The target is a predicted esterase from the FCB group, possibly just one domain of it.

Target sequence: MTWETPEVHHLSVTRTARYYTLGRPGPALRELWFVLHGYGQLASSFLEPFRSLVHDETRLFVAPEALSRFYLEGFSGRVGASWMTREDRLAEIADYVAYLDALYNHLQMHLPGSPTLHVLGFSQGAATACRWLALGRARAQRLILWAGDVPEDLPHEAGRRLPPPELVWGTHDPLLDAARQQQLLQRLQRLGLRPTVYRFNGGHRIHRPLLRQLLEQPASAPPS

Starting binder sequence: MDELFEMLEMTDDDDKQMELLEVLVVEMDNGNIEDISEEQEKLLRRVVRKLWKKHGDDVLEFLF

Here is the predicted structure of the unmutated complex.
């Protein structure tokens, strides 16, 4: 034991998290959609593509905002949020898993009916979704991983906890080349998960026609 | 935005490339990049592949 070496310690604290809802929950509620934003986004902005998908009372969208907000351009201006960084990553993962579990439990206790959980993660939010469902307490009926990662550090048990994911990749997404896509498929295979892959002509983004197709008619041919 | 791609092309330093990539990811995630050229796409693919090969998931996992 050296007196000169700093010792790391962790202490859990209470903080206020922000989430947004879109839709009107009532007795007909069947689907609760958690939609997890990407790096540097805010939850309110991320909900924009989903606004046209709330046309009845069977579906509620929930957009949790990542716990770490920061100025994207120094000391002022636009603000974004992150689920984690490399720094103290295991604690940050534990924190967002606990946060998402707490939010889900809160909603289950206060929403009418017994809606099934559906999760969509975009970009950084895709890895967040994987870790939440693998390490947390929630069980999702559906998992959509949009333009994002399947973490290499998921426990083997994740294969029994996650539904077969739907992977959505833009054909011109510079962040996910063919070699990386193959690597992600191999990770899922090692977990015993058989994904469905959807592709669209576009880059690293939410493609609204395909989003609509997947959420309303997932087996349909893609829009032209 | 072209200035960010020029800076990315002109540096081989991994830390600088990560800084520039972070900015580009934020702009793509927020829908602020309308279209990129084939040359810009190829540059990004090359940089991302280099960083994944050299540093693995530990470095890039928090961005996407």

Nothing here has been measured: every structure and every effect on binding is a computed prediction.

## Step 1: positions 22 and 57

On the matter of p.Glu22Trp + p.Asp57Gln, predicted binding suffers badly. The binder's Glu22 hydrogen-bonds to target Tyr39, whereas Trp only rests against Tyr39 and Leu72. Asp57, in a binder loop, forms salt bridges with target Arg180 and Arg187, which neutral Gln trades for a hydrogen bond to Glu152. The binder's Glu61 also loses its bridge to target Arg131. Lost charge pairing may contribute, but neither mutation is tested alone.

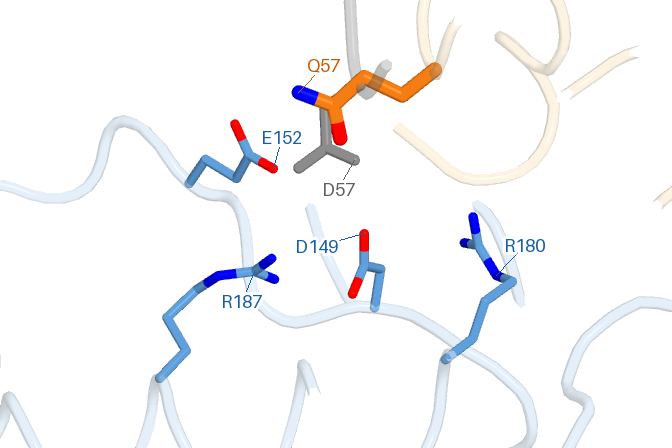
Close-up of p.Asp57Gln, with the old side chain gray, the new one orange, and target Asp149, Glu152, Arg180 and Arg187 blue. Throughout, dashed lines are the polar contacts of just the one model drawn; some don't hold up in repeat predictions, and the text doesn't count them.

## Step 2: positions 28 and 57

If we introduce p.Met28Gln + p.Asp57Trp, what we expect to see is much looser binding. The model cannot place this binder reliably, so its contacts are unknown. Plausibly, polar Gln is a poor substitute for Met28 against target Leu175 and His204, and bulky, uncharged Trp suits the arginines less than Asp does.

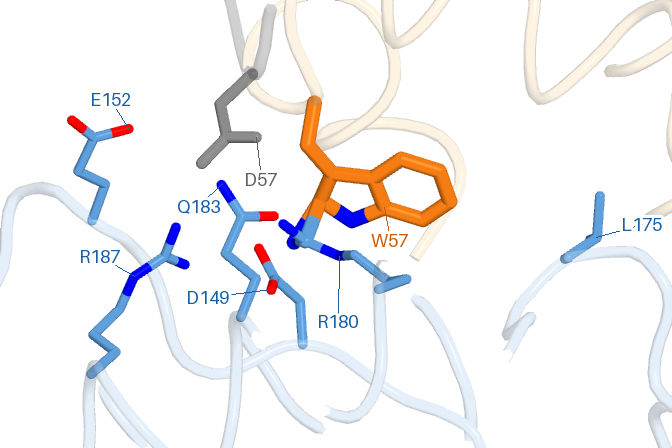
Position 57 with p.Asp57Trp, shown with target Asp149, Glu152, Arg180 and Arg187.

## Step 3: positions 29 and 41

Should the binder carry p.Asp29Tyr + p.Glu41Leu, its predicted affinity will fall sharply. Asp29, on the binder's second helix, hydrogen-bonds to the target's Tyr39 backbone, Gln41, Ser123 and His204. Tyr fills the site but keeps only the bond to Ser123, and neighboring Met28 slips off target Leu175 and His204. On the third helix, Leu41 touches target His172 and Pro174 but cannot make Glu's hydrogen bond to His172. Both mutations exchange polar bonds for surface contact, apparently a poor trade.

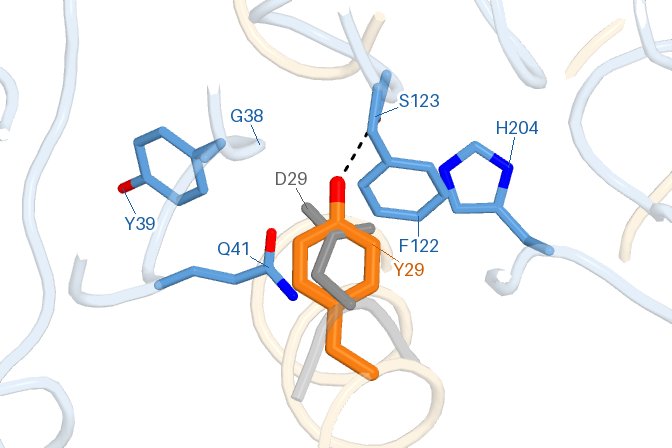
p.Asp29Tyr among target Tyr39, Gln41, Phe122, Ser123 and His204.

## Step 4: positions 61 and 64

The binder bearing p.Glu61Tyr + p.Phe64Ile is predicted to engage the target about as tightly as the parent sequence does. Position 61 gives up salt bridges to target Arg89 and Arg131. However, Tyr61 takes over contacts with target Thr85 and Gln124 from the binder's Phe62, and Leu63 replaces residue 64 against target Leu175, while Ile64 moves to target Asp149. The binder's tail seems to compensate by shifting, and the parent sequence stays.

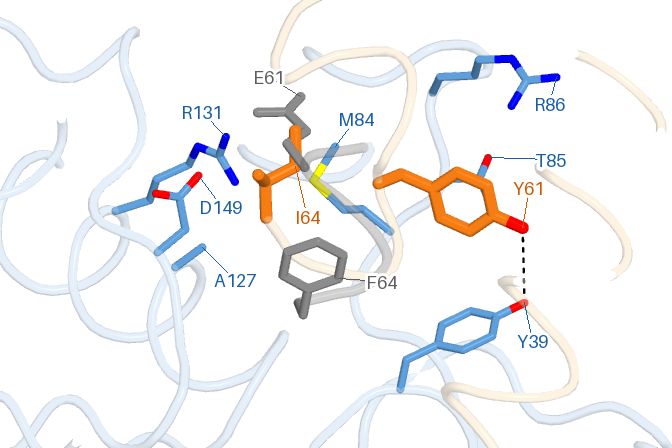
p.Glu61Tyr and p.Phe64Ile with target Tyr39, Thr85, Arg131 and Asp149, the old binder laid onto the new pose.

## Step 5: positions 22 and 44

Let's talk about p.Glu22Tyr + p.Leu44Phe. It greatly hurts predicted binding. No trustworthy arrangement of the complex emerges. In the parent sequence, Glu22 meets target Tyr39 and Leu44 leans on target Pro174, so an aromatic ring might crowd either spot.

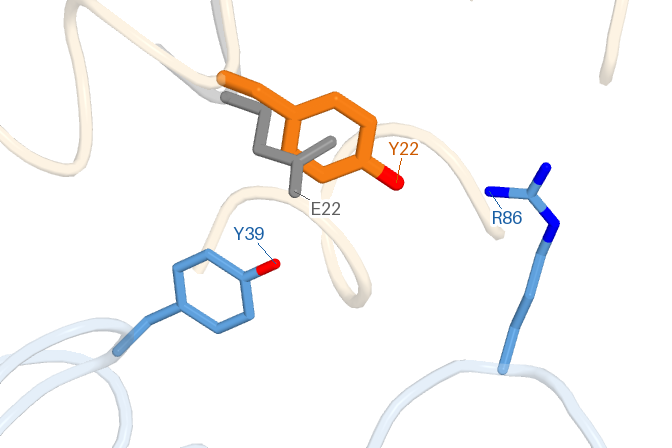
p.Glu22Tyr beside target Tyr39 and Arg86.

## Step 6: positions 30 and 41

Think of p.Asn30Tyr + p.Glu41Leu as a major downgrade to predicted binding. The binder's Asn30 hydrogen-bonds to the backbone of target Gly40 and touches Gln41, while Tyr reaches instead to Leu72 and the Val79 backbone. The binder's Asp29 loses its bond to target Ser123, and Leu41 again cannot hydrogen-bond to target His172. Either mutation could be responsible.

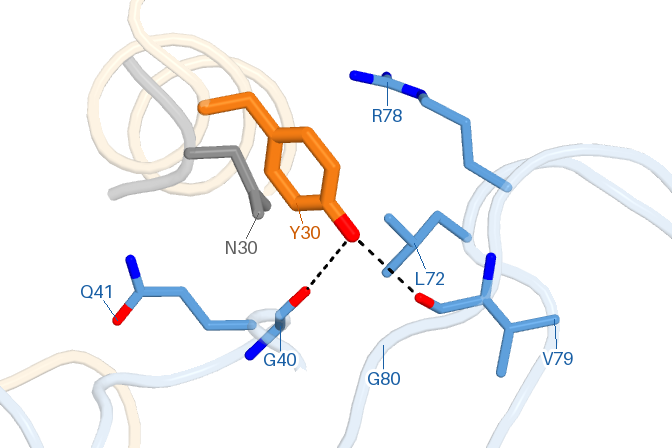
p.Asn30Tyr with target Gly40, Gln41, Leu72 and Val79.

## Step 7: positions 26 and 64

On the matter of p.Val26His + p.Phe64Ile, computed binding suffers. His26 touches the same target residues as Val, Tyr39 and Leu72, and Ile64 adds target Leu176 and His204 to its Leu175 contact. The contacts do not explain the loss. Since Ile64 was tolerated in step 4, suspicion falls on the larger, more polar His in a hydrophobic spot.

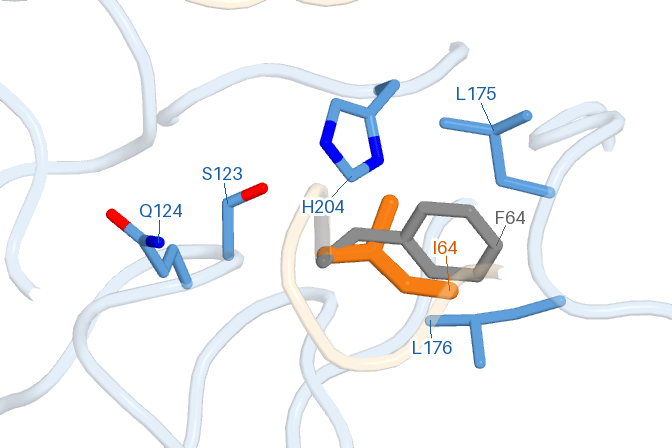
p.Phe64Ile near target Leu175, Leu176 and His204.

## Step 8: positions 41 and 63

If we introduce p.Glu41Tyr + p.Leu63Lys, the model shows far looser binding. Tyr41 lies against target His172 and Pro174 without Glu's hydrogen bond, and the binder's Arg45 loses its hold on target Asp173 and Pro174. Leu63, on the fourth helix, rests on target Tyr39, but Lys only grazes Ser123 and Gln124. Losing that hydrophobic contact probably adds to the cost.

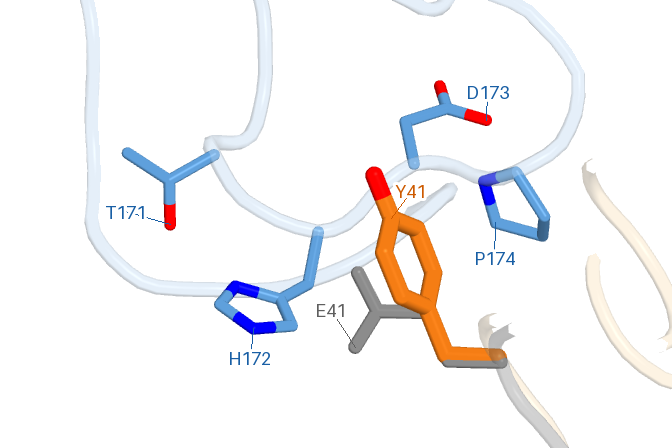
p.Glu41Tyr alongside target His172, Asp173 and Pro174.

## Step 9: positions 52 and 62

Should the binder carry p.Trp52Arg + p.Phe62His, its predicted affinity will rise. Arg52 lies against target Arg180 as Trp did, despite their like charges. His62 leaves target Tyr39 but keeps Thr85, Arg86 and the backbone hydrogen bond to Gln124. The binder's Val25 replaces Glu22 against target Tyr39, and its Ile36 and Glu41 gain contact with target Pro174. The benefit may come from this resettling, though neither mutation can claim it alone. Both are carried forward in the new parent sequence.

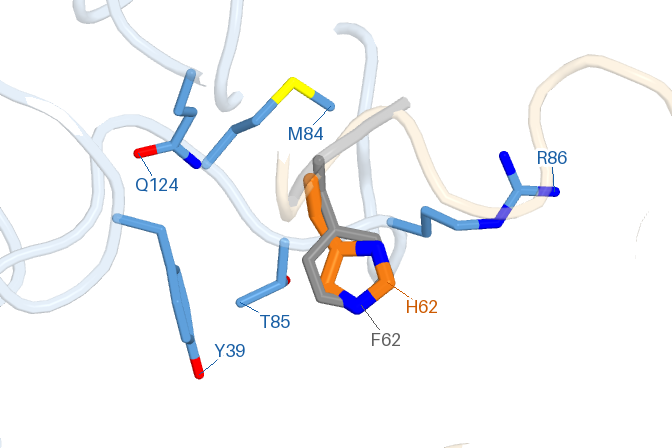
p.Phe62His with target Tyr39, Thr85, Arg86 and Gln124.

## Step 10: positions 44 and 64

The binder bearing p.Leu44Lys + p.Phe64Met is expected to engage the target far less tightly than the parent sequence does. Lys44 hydrogen-bonds to the backbone of target Pro174 instead of resting against it, and the binder's Glu41 and Arg45 also lose contact with that proline. Met64 keeps target Leu175 but loses a backbone hydrogen bond to Asp149. A long, charged side chain at 44 may unseat the third helix.

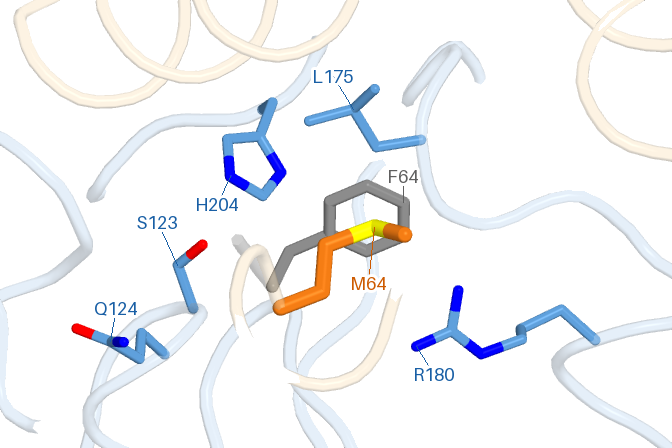
p.Phe64Met near target Gln124, Leu175 and His204.

## Step 11: positions 32 and 64

Let's talk about p.Asn32Tyr + p.Phe64Tyr. It hurts predicted binding. Tyr32, in a binder loop, settles against target Arg78, which Asn only brushed. Tyr64 adds target Ser123 and Leu176 and hydrogen-bonds to the Leu175 backbone, but loses the Asp149 bond. The binder's Ile36 and Glu41 leave target Pro174, which may outweigh the new contacts.

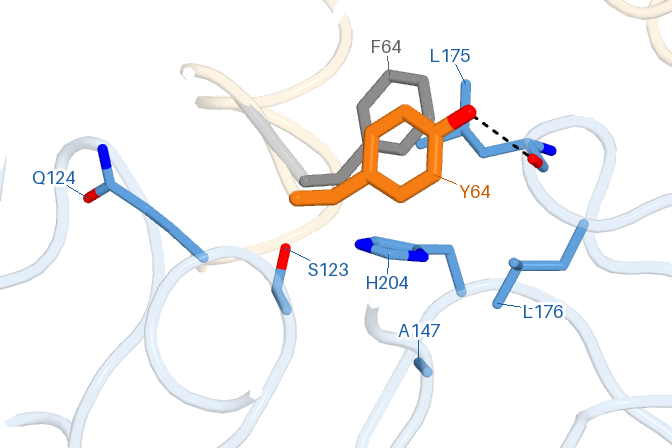
p.Phe64Tyr among target Ser123, Leu175, Leu176 and His204.

## Step 12: positions 29 and 44

Think of p.Asp29Asn + p.Leu44Val as an upgrade to predicted binding. Asn29 keeps the hydrogen bonds to target Tyr39, Gln41 and His204, though it loses the Ser123 bond and the contact with Gly38. Val44 still touches target Pro174. The contacts show no obvious gain. Perhaps a neutral amide is cheaper to bury than Asp while preserving the shape that Tyr lacks, or compact Val fits the proline better. Both mutations join the parent sequence.

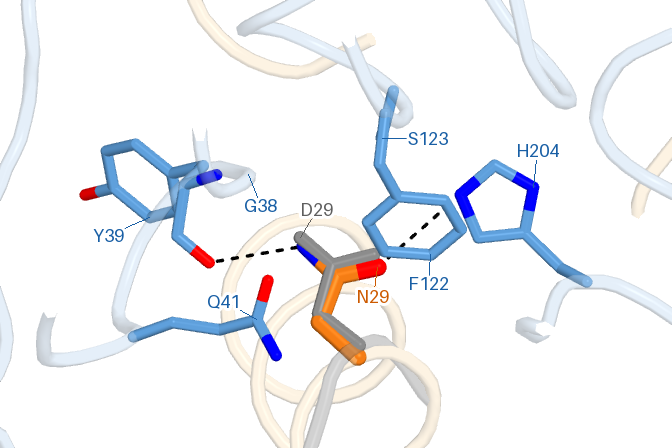
p.Asp29Asn among target Tyr39, Gln41, Phe122, Ser123 and His204.

## Step 13: positions 38 and 64

On the matter of p.Glu38Gln + p.Phe64Ile, predicted binding is essentially unaffected. Binder position 38 has no lasting target contact either way, and Ile64 keeps target Leu175. The binder's Asp57 loses its salt bridges, while new hydrogen bonds form to target His172, Leu175 and Arg180. Those bridges therefore appear replaceable, and the parent sequence stands.

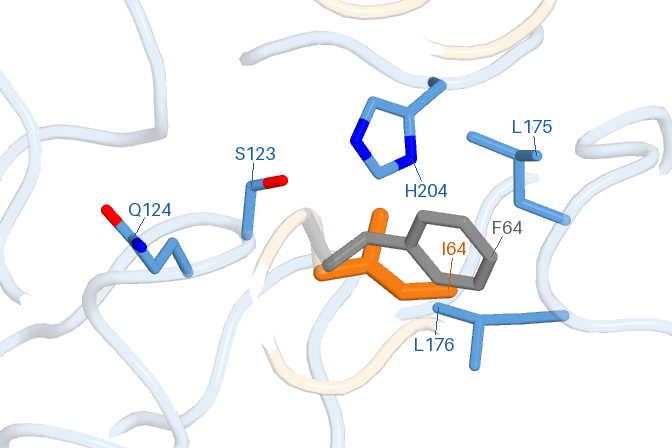
p.Phe64Ile with target Leu175, Leu176 and His204.

## Step 14: positions 28 and 64

If we introduce p.Met28Ile + p.Phe64Ile, what we expect is steady binding. Shorter Ile28 keeps target His204 but no longer reaches Pro174 or Leu175. The binder's Val25 joins Ile64 against target Leu175, possibly making up the difference. Neither mutation is kept.

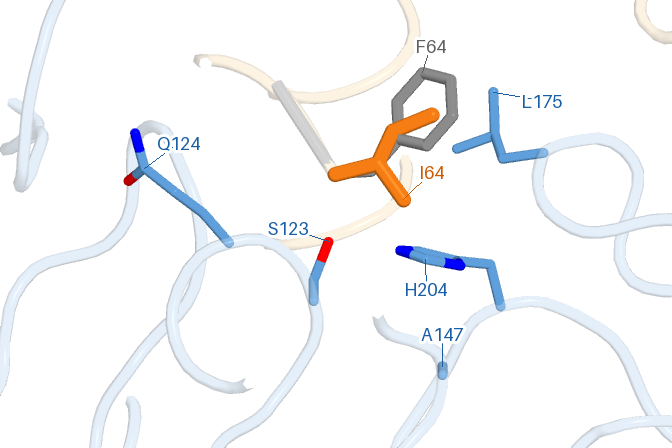
p.Phe64Ile beside target Ser123, Leu175 and His204.

## Step 15: positions 23 and 45

Should the binder carry p.Val23Ile + p.Arg45Gln, its predicted affinity will hold about steady. Binder position 23 makes no stable contact, and Gln45 lies against target Pro174 and Asp177 just as Arg does. The positive charge at 45 seems dispensable, but the parent sequence is unchanged.

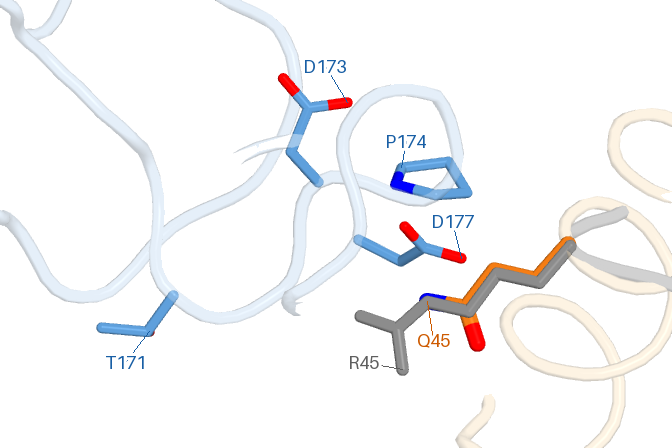
p.Arg45Gln next to target Pro174 and Asp177.

## Step 16: positions 28 and 36

The binder bearing p.Met28Ile + p.Ile36Met is modelled to engage the target about as tightly as the parent sequence does. Ile28 again touches only target His204, while Met36 preserves the loop's contact with target Pro174. The binder's Asn29 loses its bond to target His204, and Arg45 leaves Pro174, at no evident cost. These hydrophobic swaps seem tolerated, though they are not carried forward.

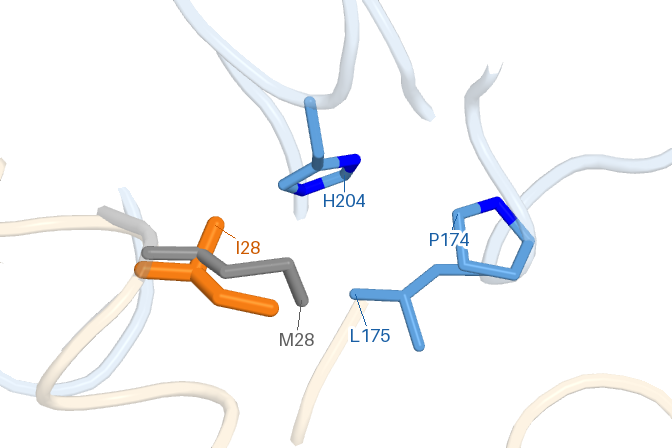
p.Met28Ile with target Pro174, Leu175 and His204.

## Step 17: positions 49 and 62

Let's talk about p.Arg49His + p.His62Tyr. It doesn't appreciably change predicted binding. His49 gives up Arg's salt bridge to target Asp177, while Tyr62 adds target Tyr39 and Met84 to the contacts His makes. The effects may cancel, or both may be small. The parent sequence stays.

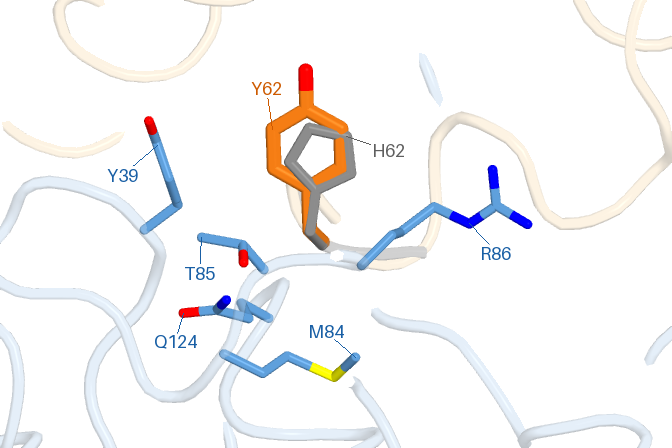
p.His62Tyr among target Tyr39, Met84, Thr85, Arg86 and Gln124.

## What the predictions favor

The best design overall comes from step 12 and carries p.Asp29Asn + p.Leu44Val + p.Trp52Arg + p.Phe62His. It is predicted to bind far better than the starting binder, with a confidently modelled interface.

Final binder sequence: MDELFEMLEMTDDDDKQMELLEVLVVEMNNGNIEDISEEQEKLVRRVVRKLRKKHGDDVLEHLF

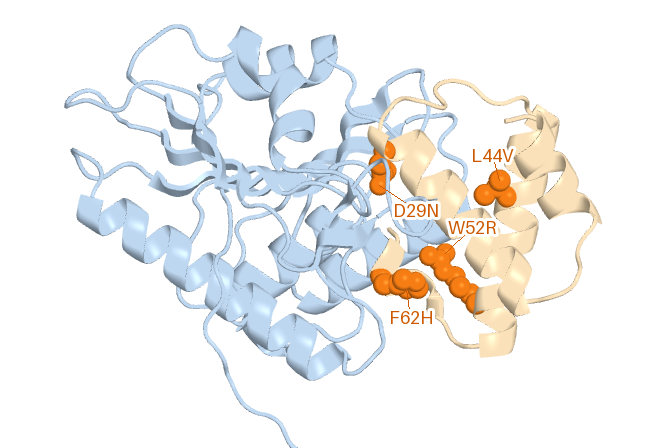
The whole final complex, with the target pale blue, the binder pale orange, and side chains that differ from the start as orange spheres.

Because the mutations come in pairs, each preference is an inference. On the binder's second helix, the predictions favor small polar side chains at 29 and 30, Asn at both, hydrogen-bonding to the target's Tyr39 to Gln41 loop, with 29 also reaching His204. They favor hydrophobic residues nearby: Val25 and Val26 against target Tyr39, and Met or Ile at 28 against His204. Target Pro174 is best met by Ile or Met at binder position 36, Glu at 41 and compact Val at 44.

Toward the binder's end, Arg52 and His62 are favored as a pair, with Leu63 against target Tyr39 and Phe or Ile at 64 against target Leu175. Acidic residues at 57, 58 and 61 complement the target's arginines, although individual salt bridges can be traded for other contacts.

The changes to avoid, each seen in a pair with weaker predicted binding, are aromatic rings at binder positions 22, 29, 30, 32, 41 and 44, Leu at 41, His at 26, Gln at 28, Lys at 44 or 63, Gln or Trp at 57, and Met or Tyr at 64. On this target, the predictions favor a close fit that preserves the polar bonds over larger side chains that merely touch more surface.